A nanobody against regulator of chromosome condensation

An arginine on a surface loop, with a hydrophobic patch nearby, marks the binding site on this target, the regulator of chromosome condensation from Rotaria magnacalcarata. The sequence used may be just one domain of the protein. The binder is a nanobody of 123 residues. All structures here are computed rather than measured, so every effect on binding is a prediction too.

Target sequence: MIWKQISMGAEHACALTDDGIVYVWGSNDDGQCGQPSKVETVPTPRELRLDNPINAISCGYYHTALVDENGRLLLFGNNEDRQLGRSMPDKFAGPMPVSIPDKVKAVACGNQHTVVLTVNGEVLVSGMK

Starting nanobody: QVQLVESGGGLVQAGGSLRLSCAASGFTSSTATFGWYRQAPGKEREFVAAILWSDGYTYYADSVKGRFTISRDNAKNTVYLQMNSLKPEDTAVYYCAVELAPFTSSGRSDLYWGQGTQVTVSS

Predicted structure:
Amino acid sequence: MIWKQISMGAEHACALTDDGIVYVWGSNDDGQCGQPSKVETVPTPRELRLDNPINAISCGYYHTALVDENGRLLLFGNNEDRQLGRSMPDKFAGPMPVSIPDKVKAVACGNQHTVVLTVNGEVLVSGMK
Amino acid sequence: QVQLVESGGGLVQAGGSLRLSCAASGFTSSTATFGWYRQAPGKEREFVAAILWSDGYTYYADSVKGRFTISRDNAKNTVYLQMNSLKPEDTAVYYCAVELAPFTSSGRSDLYWGQGTQVTVSS
């Protein structure tokens, strides 16, 4: 197993393998580990089941961003500041696919917002009510 | 100007089915996301389901997953919510909504709402 990337939020973390597998652990109070709402904490790294391999990860304070191999943005966790690209719900644990005008090349999360770089060089943002 | 008109609400017995429609006009964004939301008396409005307009990718609230299906007809600019296995707790005013751009260079986006359609599920 070869690790490609790690990222940490305030109370959770995610790790990405070279073959596109994501592991999550820590707090799930806002769904930031992508687990059902009844799961409060993921105490050891857990593989996140996804439809496609992942190319990039980033953790905000209380949310998680993924970019899959097809350049699709997936978001989960806290959304009280629109950091998942939607006005509602206030949090979402299942992956929230987000429509971006072009494929996403890179993602970076701030504490309460999400920034994407598209393959065409555009920088797009959501968050900060 | 964006306008959303819901229809298809009504009274239905528990275990029954109902199909809501949302006719949309005045939008042109390929990054639009349509959603269904609901508000029961005395409760906050809650998310039900969403569909990405460009490719039809969908996601759902846990409370309706497996029972409700969101879909779209691009030719008619219409979004649907097929509601099966209805329960009394599904009783609410159902709203269609759209966000034209979830991510922008400024970080600003607006959410547009329909007027709502009542769904009542009796036992």
């Amino acid at each position: 197993m070869i690790w490609k990337q790690i990222s940490m939020g305030a109370e959770h973390a995610c790790a990405l393998t070279d073959d596109g597998i994501v592991y999550v652990w820590g707090s799930n109070d806002d769904g930031q580990c992508g687990q059902p709402s009844k799961v409060e904490t993921v105490p050891t790294p857990r593989e996140l089941r996804l439809d496609n391999p992942i190319n990039a990860i980033s953790c905000g304070y209380y949310h998680t961003a993924l970019v899959d191999e097809n350049g699709r943005l997936l978001l989960f966790g806290n959304n009280e500041d629109r950091q998942l690209g939607r006005s509602m719900p206030d949090k979402f644990a299942g992956p929230m696919p987000v429509s971006i005008p072009d494929k996403v090349k890179a993602v970076a999360c701030g504490n309460q917002h999400t920034v994407v770089l598209t393959v065409n060089g555009e920088v797009l943002v959501s968050g900060m009510k | 100007q964006v306008q959303l008109v819901e229809s298809g609400g009504g009274l239905v017995q528990a275990g029954g089915s109902l199909r809501l429609s949302c006719a949309a006009s005045g939008f042109t964004s390929s990054t639009a996301t349509f959603g269904w939301y609901r508000q029961a008396p005395g409760k906050e409005r809650e998310f039900v389901a969403a569909i990405l307009w460009s490719d039809g990718y969908t996601y759902y609230a846990d409370s309706v997953k497996g029972r409700f299906t969101i879909s779209r007809d691009n030719a008619k600019n219409t979004v649907y919510l097929q509601m099966n296995s209805l329960k009394p707790e599904d009783t609410a005013v159902y709203y269609c909504a759209v966000e034209l751009a979830p991510f922008t260079s400024s970080g600003r986006s607006d959410l547009y709402w329909g007027q709502g359609t009542q769904v009542t599920v009796s036992s």

Numbering runs sequentially along each chain and follows no antibody scheme. In the starting model, the nanobody's Glu99 forms salt bridges with that arginine, Arg86, and with the target's Arg82. Further along CDR3, Phe103 sits among hydrophobic target side chains, while CDR2 lies across the target's Pro97. Each trial makes substitutions in the template, meaning the best nanobody so far, and is compared with it.

Trial 1. Thr31Tyr + Pro102Val. Thr31 in CDR1 rests against the target's Ser99, Ile100 and Pro101. Pro102 in CDR3 touches the target's Gly85 and Val98, and its backbone hydrogen-bonds to Arg82 and Ser126. The pair underperforms badly in silico. Tyrosine gains a hydrogen bond to the target's Pro101 backbone, but valine keeps only the Gly85 contact, and the nanobody's Glu99 loses its bridge to Arg82. The lost polar contacts suggest trouble in CDR3, though either substitution could contribute.

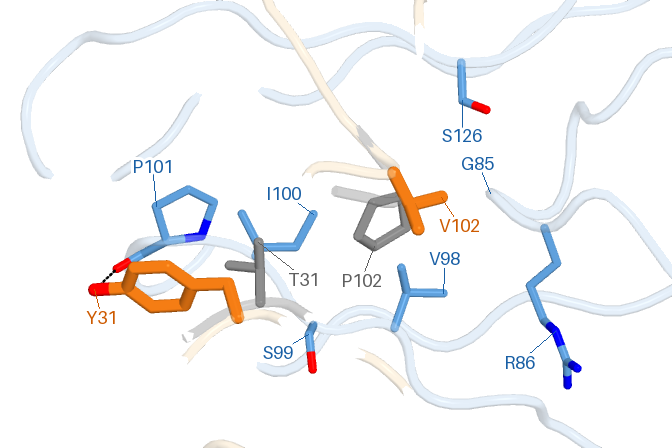
Pro102Val and Thr31Tyr near the target's Gly85, Ser99, Ile100 and Pro101, with old side chains gray, new ones orange and target residues blue. Each close-up shows one of several predicted models, with close polar atoms joined by dashes; the description keeps to bonds found in a majority of the models.

Trial 2. Ala50Phe + Ser54Val. Both are in CDR2, where Ala50 has no steady target contact and Ser54 only grazes the target's Ser99. Predicted affinity is essentially unchanged, and the template stays. Phenylalanine reaches the target's Arg86, Phe92 and Met96, while valine remains peripheral. The nanobody's Tyr57 and Tyr59 lose hydrogen bonds to the target's Asp51 and Arg86, respectively, which may cancel the added packing.

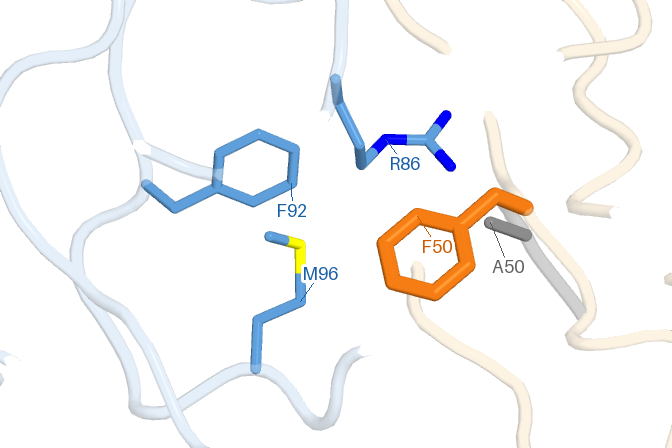
Ala50Phe with the target's Arg86, Phe92 and Met96.

Trial 3. Leu52Phe + Thr104Gly. Leu52 in CDR2 lies against the target's Pro97 and Ser99, and Thr104 in CDR3 makes a main-chain hydrogen bond with the target's Val125 backbone. The modelled interface deteriorates sharply. Phenylalanine adds a contact with the target's Val98, but the Val125 bond disappears and the nanobody shifts its pose. Glycine could in principle make the same backbone bond, so a looser loop or a push from the larger ring may be responsible.

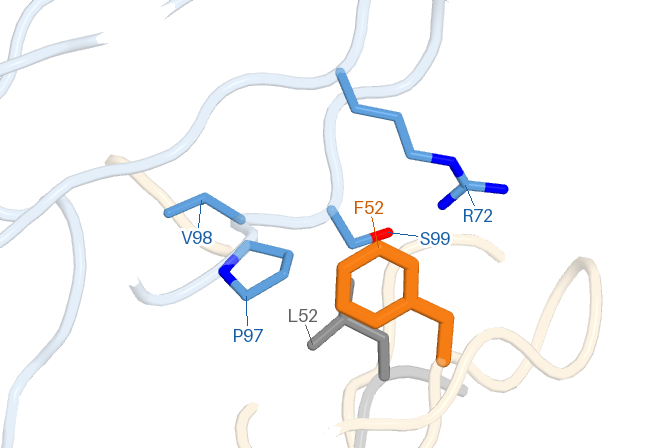
Leu52Phe with the target's Arg72, Pro97, Val98 and Ser99.

Trial 4. Thr33Asp + Pro102Asp. Thr33 in CDR1 touches the target's Arg86, and Pro102 makes its backbone bonds to the target's Arg82 and Ser126. This variant ranks far lower. Asp33 does form a salt bridge with Arg86, but Asp102 loses those backbone bonds and touches only Gly85. A carboxylate is probably a poor substitute for a nonpolar ring beside the target's Val98, although the pairing leaves the effect of each aspartate unknown.

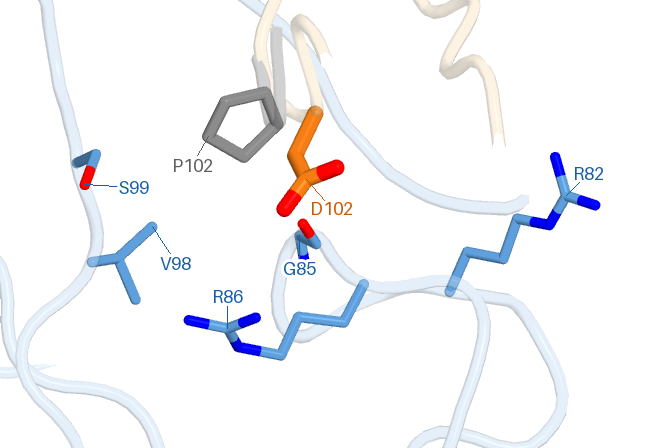
Pro102Asp with the target's Arg82, Gly85, Arg86 and Val98.

Trial 5. Ser105Lys. This CDR3 serine brushes the target's Val123 and Leu124. The variant ranks level with the template and is not carried forward. Lysine reaches the target's Glu122 and forms a salt bridge, while the nanobody's Tyr57 loses its bond to Asp51. An ion pair at the rim competes with water and restrains a flexible side chain, which may explain why it earns nothing overall.

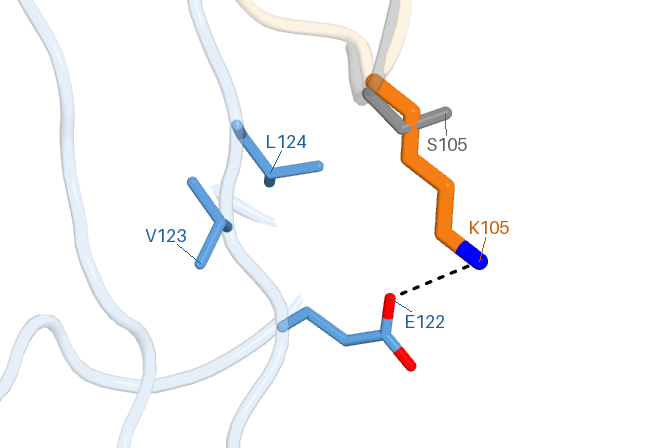
Ser105Lys with the target's Glu122, Val123 and Leu124.

Trial 6. Leu111Ile. Leu111, late in CDR3, makes only glancing contact with the target's Ser87. Predicted affinity increases, and this variant becomes the template. Isoleucine is just as peripheral, and the nanobody's Trp113 loses its contact with the target's Met88. The contacts do not explain the gain.

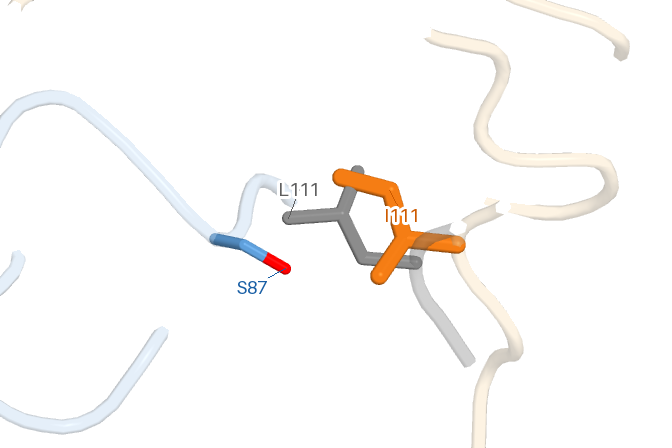
Leu111Ile beside the target's Ser87.

Trial 7. Pro102Val + Ile111Leu. In the new template, Pro102 keeps its backbone bonds and lies against the target's Gly85, Val98 and Ser99, while Ile111 skims Ser87. By the model, the variant is much less likely to bind. As in trial 1, valine touches only Gly85, and the nanobody's Glu99 loses its bridge to Arg82. Restoring leucine gives back the previous gain, but this sequence is also the starting design with Pro102Val alone, so the repeated loss of contacts points to the valine.

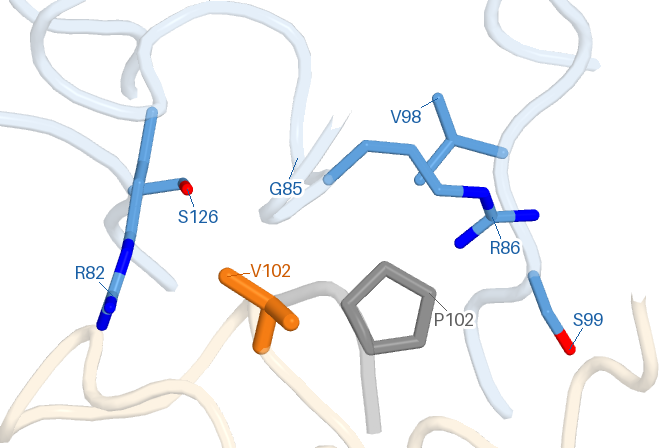
Pro102Val with the target's Arg82, Gly85, Val98, Ser99 and Ser126.

Trial 8. Leu52Phe + Phe103Trp. Leu52 now covers the target's Pro97, Val98 and Ser99. Phe103 occupies a pocket lined by the target's Leu73, Leu75, Val98, Ile100, Thr114, Val116 and Leu124. Predicted affinity decreases steeply. Tryptophan touches the same pocket residues and Phe52 extends to the target's Arg72, yet the nanobody's Thr31, Thr33 and Pro102 lose contact with Ile100, Arg86 and Gly85, respectively. One or both larger rings may prop the surfaces apart.

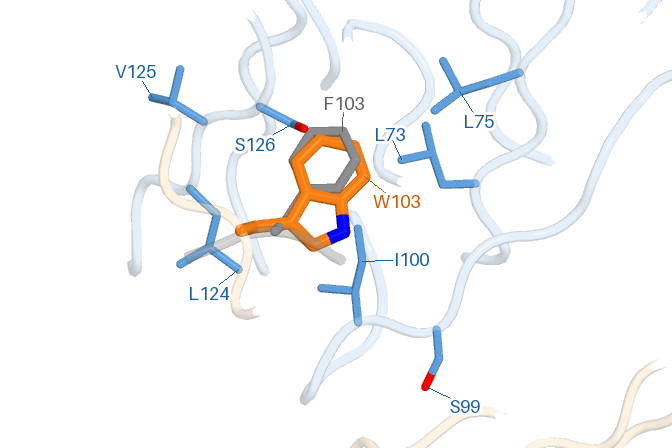
Phe103Trp with the target's Leu73, Leu75, Ile100 and Leu124.

Trial 9. Pro102Gly. This removes the ring that lies against the target's Gly85, Val98 and Ser99. The variant ranks lower. Glycine preserves the backbone bonds to the target's Arg82 and Ser126 but loses the packing, and the nanobody's Thr31 lets go of Ser99 and Ile100. The loss is milder than in the valine and aspartate variants, which suggests that proline supplies both a useful backbone shape and a snug side chain, and that glycine can mimic the first.

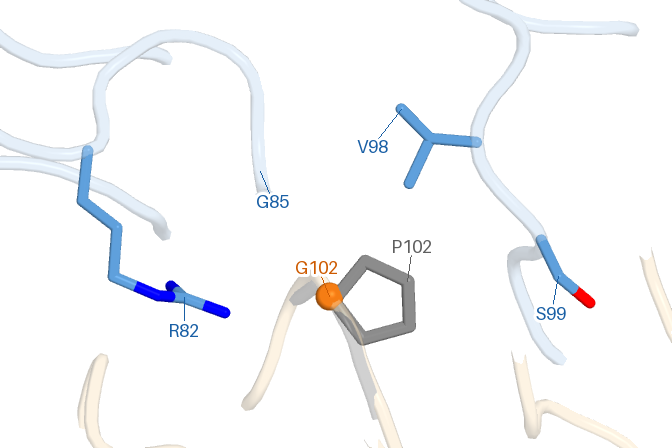
Pro102Gly with the target's Arg82, Gly85, Val98 and Ser99.

Trial 10. Leu52Val. The leucine spanning the target's Pro97 to Ser99 is shortened by one carbon. The modelled interface deteriorates. Valine hardly reaches Pro97 and Ser99. The nanobody's Tyr57 and Tyr59 lose contact with Arg72 and Pro97, respectively, and its Glu99 loses the bridge to Arg86. Leucine's length seems to help seat CDR2 on this stretch.

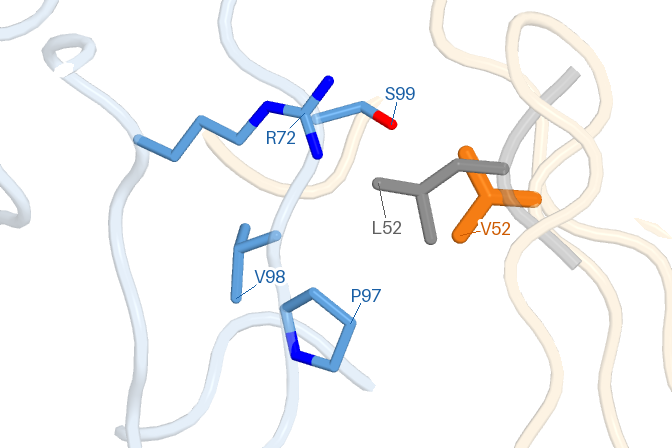
Leu52Val with the target's Arg72, Pro97, Val98 and Ser99.

Trial 11. Leu52Trp. The same leucine, over the target's Pro97 to Ser99, gives way to the largest side chain. This variant underperforms the template in silico. Tryptophan reaches the target's Arg86 and Met96 and hydrogen-bonds to the Pro97 backbone, but the nanobody's Tyr59 loses Met96 and Pro97, and its Tyr57 loses Arg72. The indole apparently makes its contacts at its neighbours' expense. Taken with valine, this suggests a space suited to a medium-sized side chain.

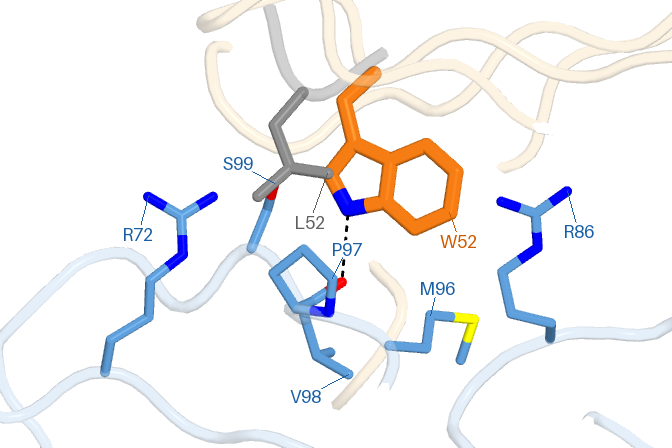
Leu52Trp with the target's Arg86, Met96, Pro97, Val98 and Ser99.

Trial 12. Phe103Met + Ser106Met. Phe103 fills the hydrophobic pocket, and Ser106 in CDR3 lies at the fringe, near the target's Val125. Predicted affinity decreases by a wide margin. Met103 stays in the pocket but misses the target's Leu75 and Gly85, and the adjacent Pro102 loses its bond to Ser126. Met106 finds no steady partner. A slim, flexible chain probably fills the pocket less well than a phenyl ring, though the second methionine may share the blame.

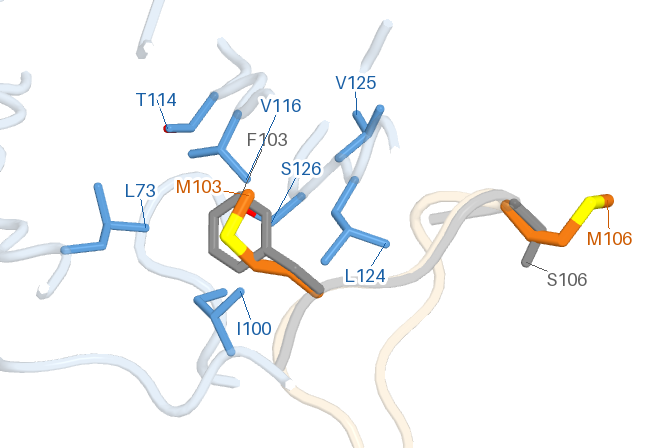
Phe103Met and Ser106Met with the target's Leu73, Ile100, Val116, Leu124 and Val125.

Trial 13. Pro102Thr. A small polar residue replaces the proline that contacts the target's Gly85, Val98 and Ser99. The variant ranks far below the template. Like valine and aspartate, threonine retains only Gly85 and loses the backbone bonds to the target's Arg82 and Ser126. Since nonpolar, charged and polar replacements give the same pattern, local shape is a likelier explanation than polarity.

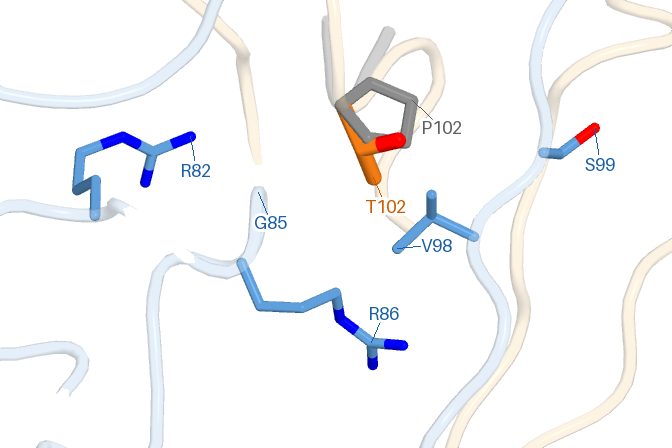
Pro102Thr with the target's Arg82, Gly85, Arg86 and Val98.

Trial 14. Tyr57Arg + Ile111Asn. Tyr57 in CDR2 leans on the target's Arg72 and Pro97, and Ile111 is at the edge of Ser87. The pair outperforms the template in silico, and both substitutions are carried forward. Arginine keeps the tyrosine's contacts despite bringing a positive charge close to Arg72, and asparagine remains marginal. The nanobody's Asp55, which pairs with Arg72, may soften the repulsion. The contacts offer no clear reason for the gain, and neither substitution can be credited alone.

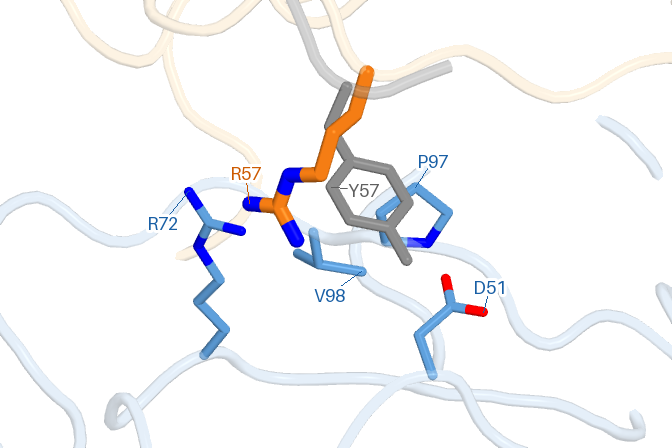
Tyr57Arg with the target's Asp51, Arg72, Pro97 and Val98.

Trial 15. Arg57Leu + Phe103Asp. Arg57 lies along the target's Arg72 and Pro97, and Phe103 sits in its pocket. The model finds this variant far less likely to bind. It cannot place the nanobody with confidence, so no new contacts can be described. Burying a carboxylate among leucines and valines is the probable cause, but the effect of Leu57 is not separated from it.

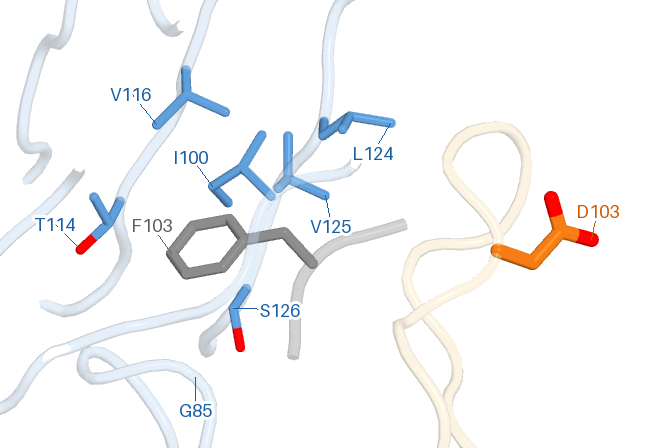
Phe103Asp, laid onto the template's pose, with the target's Ile100, Thr114, Val116 and Leu124.

Trial 16. Ser106Trp. The serine makes only fleeting contact with the target's Val125. Predicted affinity decreases. Tryptophan finds no steady contact, the nanobody's Thr31 loses the target's Ile100, and framework Tyr37 loses a hydrogen bond to Arg86. As with methionine here, the added bulk has no partner, and it may disturb the loop indirectly.

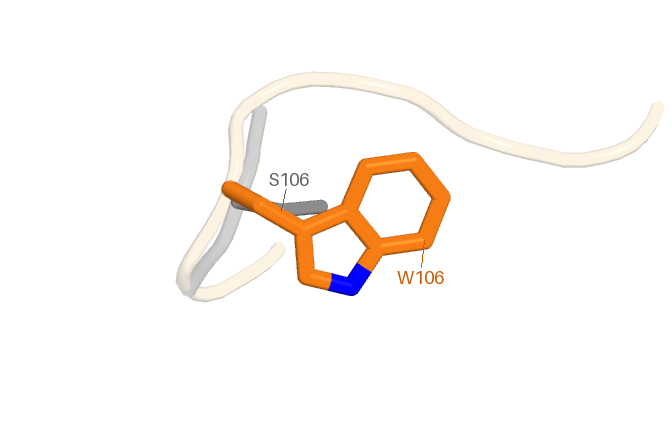
Ser106Trp, with no target residue close enough to be drawn.

Trial 17. Leu52Phe + Ser109Ala. Leu52 covers the target's Pro97 to Ser99, and Ser109 in CDR3 just reaches the target's Arg82. The modelled interface deteriorates severely. Alanine settles against Arg82, but phenylalanine touches only Pro97. The nanobody's Arg57 loses Arg72, Tyr59 loses its bond to Arg86, and Glu99 loses its bridge to Arg82. Every variant containing Phe52 ranks far lower, which casts suspicion on the ring, although it is never tested alone.

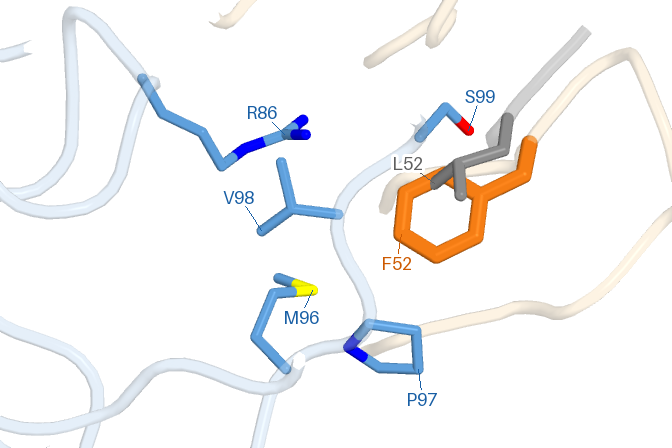
Leu52Phe with the target's Arg86, Met96, Pro97, Val98 and Ser99.

The best design is the one from trial 14, which differs from the start by Tyr57Arg + Leu111Asn. It ranks far higher than the starting nanobody, and its interface is predicted with confidence.

Final nanobody: QVQLVESGGGLVQAGGSLRLSCAASGFTSSTATFGWYRQAPGKEREFVAAILWSDGRTYYADSVKGRFTISRDNAKNTVYLQMNSLKPEDTAVYYCAVELAPFTSSGRSDNYWGQGTQVTVSS

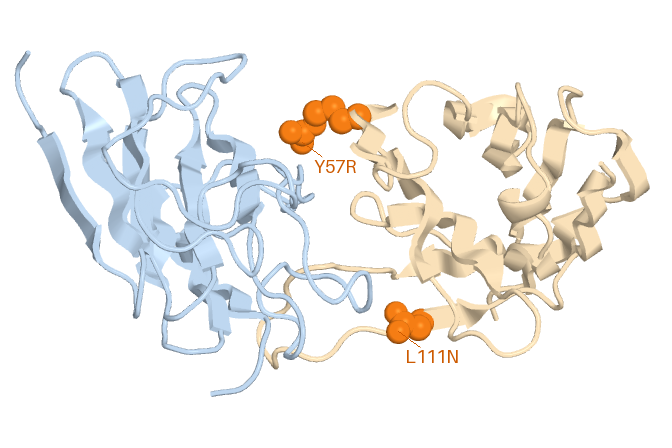
The final complex, with the target pale blue, the nanobody pale orange and the side chains that differ from the start shown as orange spheres.

The predictions favor a binder that keeps the tip of CDR3 intact: phenylalanine at 103 in the target's hydrophobic pocket, proline at 102 with its backbone bonded to the target's Arg82 and Ser126, and Thr104 paired with the Val125 backbone. In CDR2 they favor leucine at 52, over the target's Pro97. The best model also retains a polar network, although most of it is never substituted: the nanobody's Glu99 bridges Arg82 and Arg86, its Tyr37 and Tyr59 hydrogen-bond to Arg86, and its Asp55 pairs with Arg72.

The predicted gains come at the margins, from isoleucine at binder position 111 and then from arginine at 57 together with asparagine at 111, for reasons the contacts leave open. The models argue against replacing Pro102, shrinking or enlarging Leu52, adding bulk at 106 and, on the evidence of paired substitutions, putting a larger, slimmer or charged residue at 103. A new salt bridge or aromatic contact is not in itself enough to raise predicted affinity, particularly when existing contacts are lost to make it.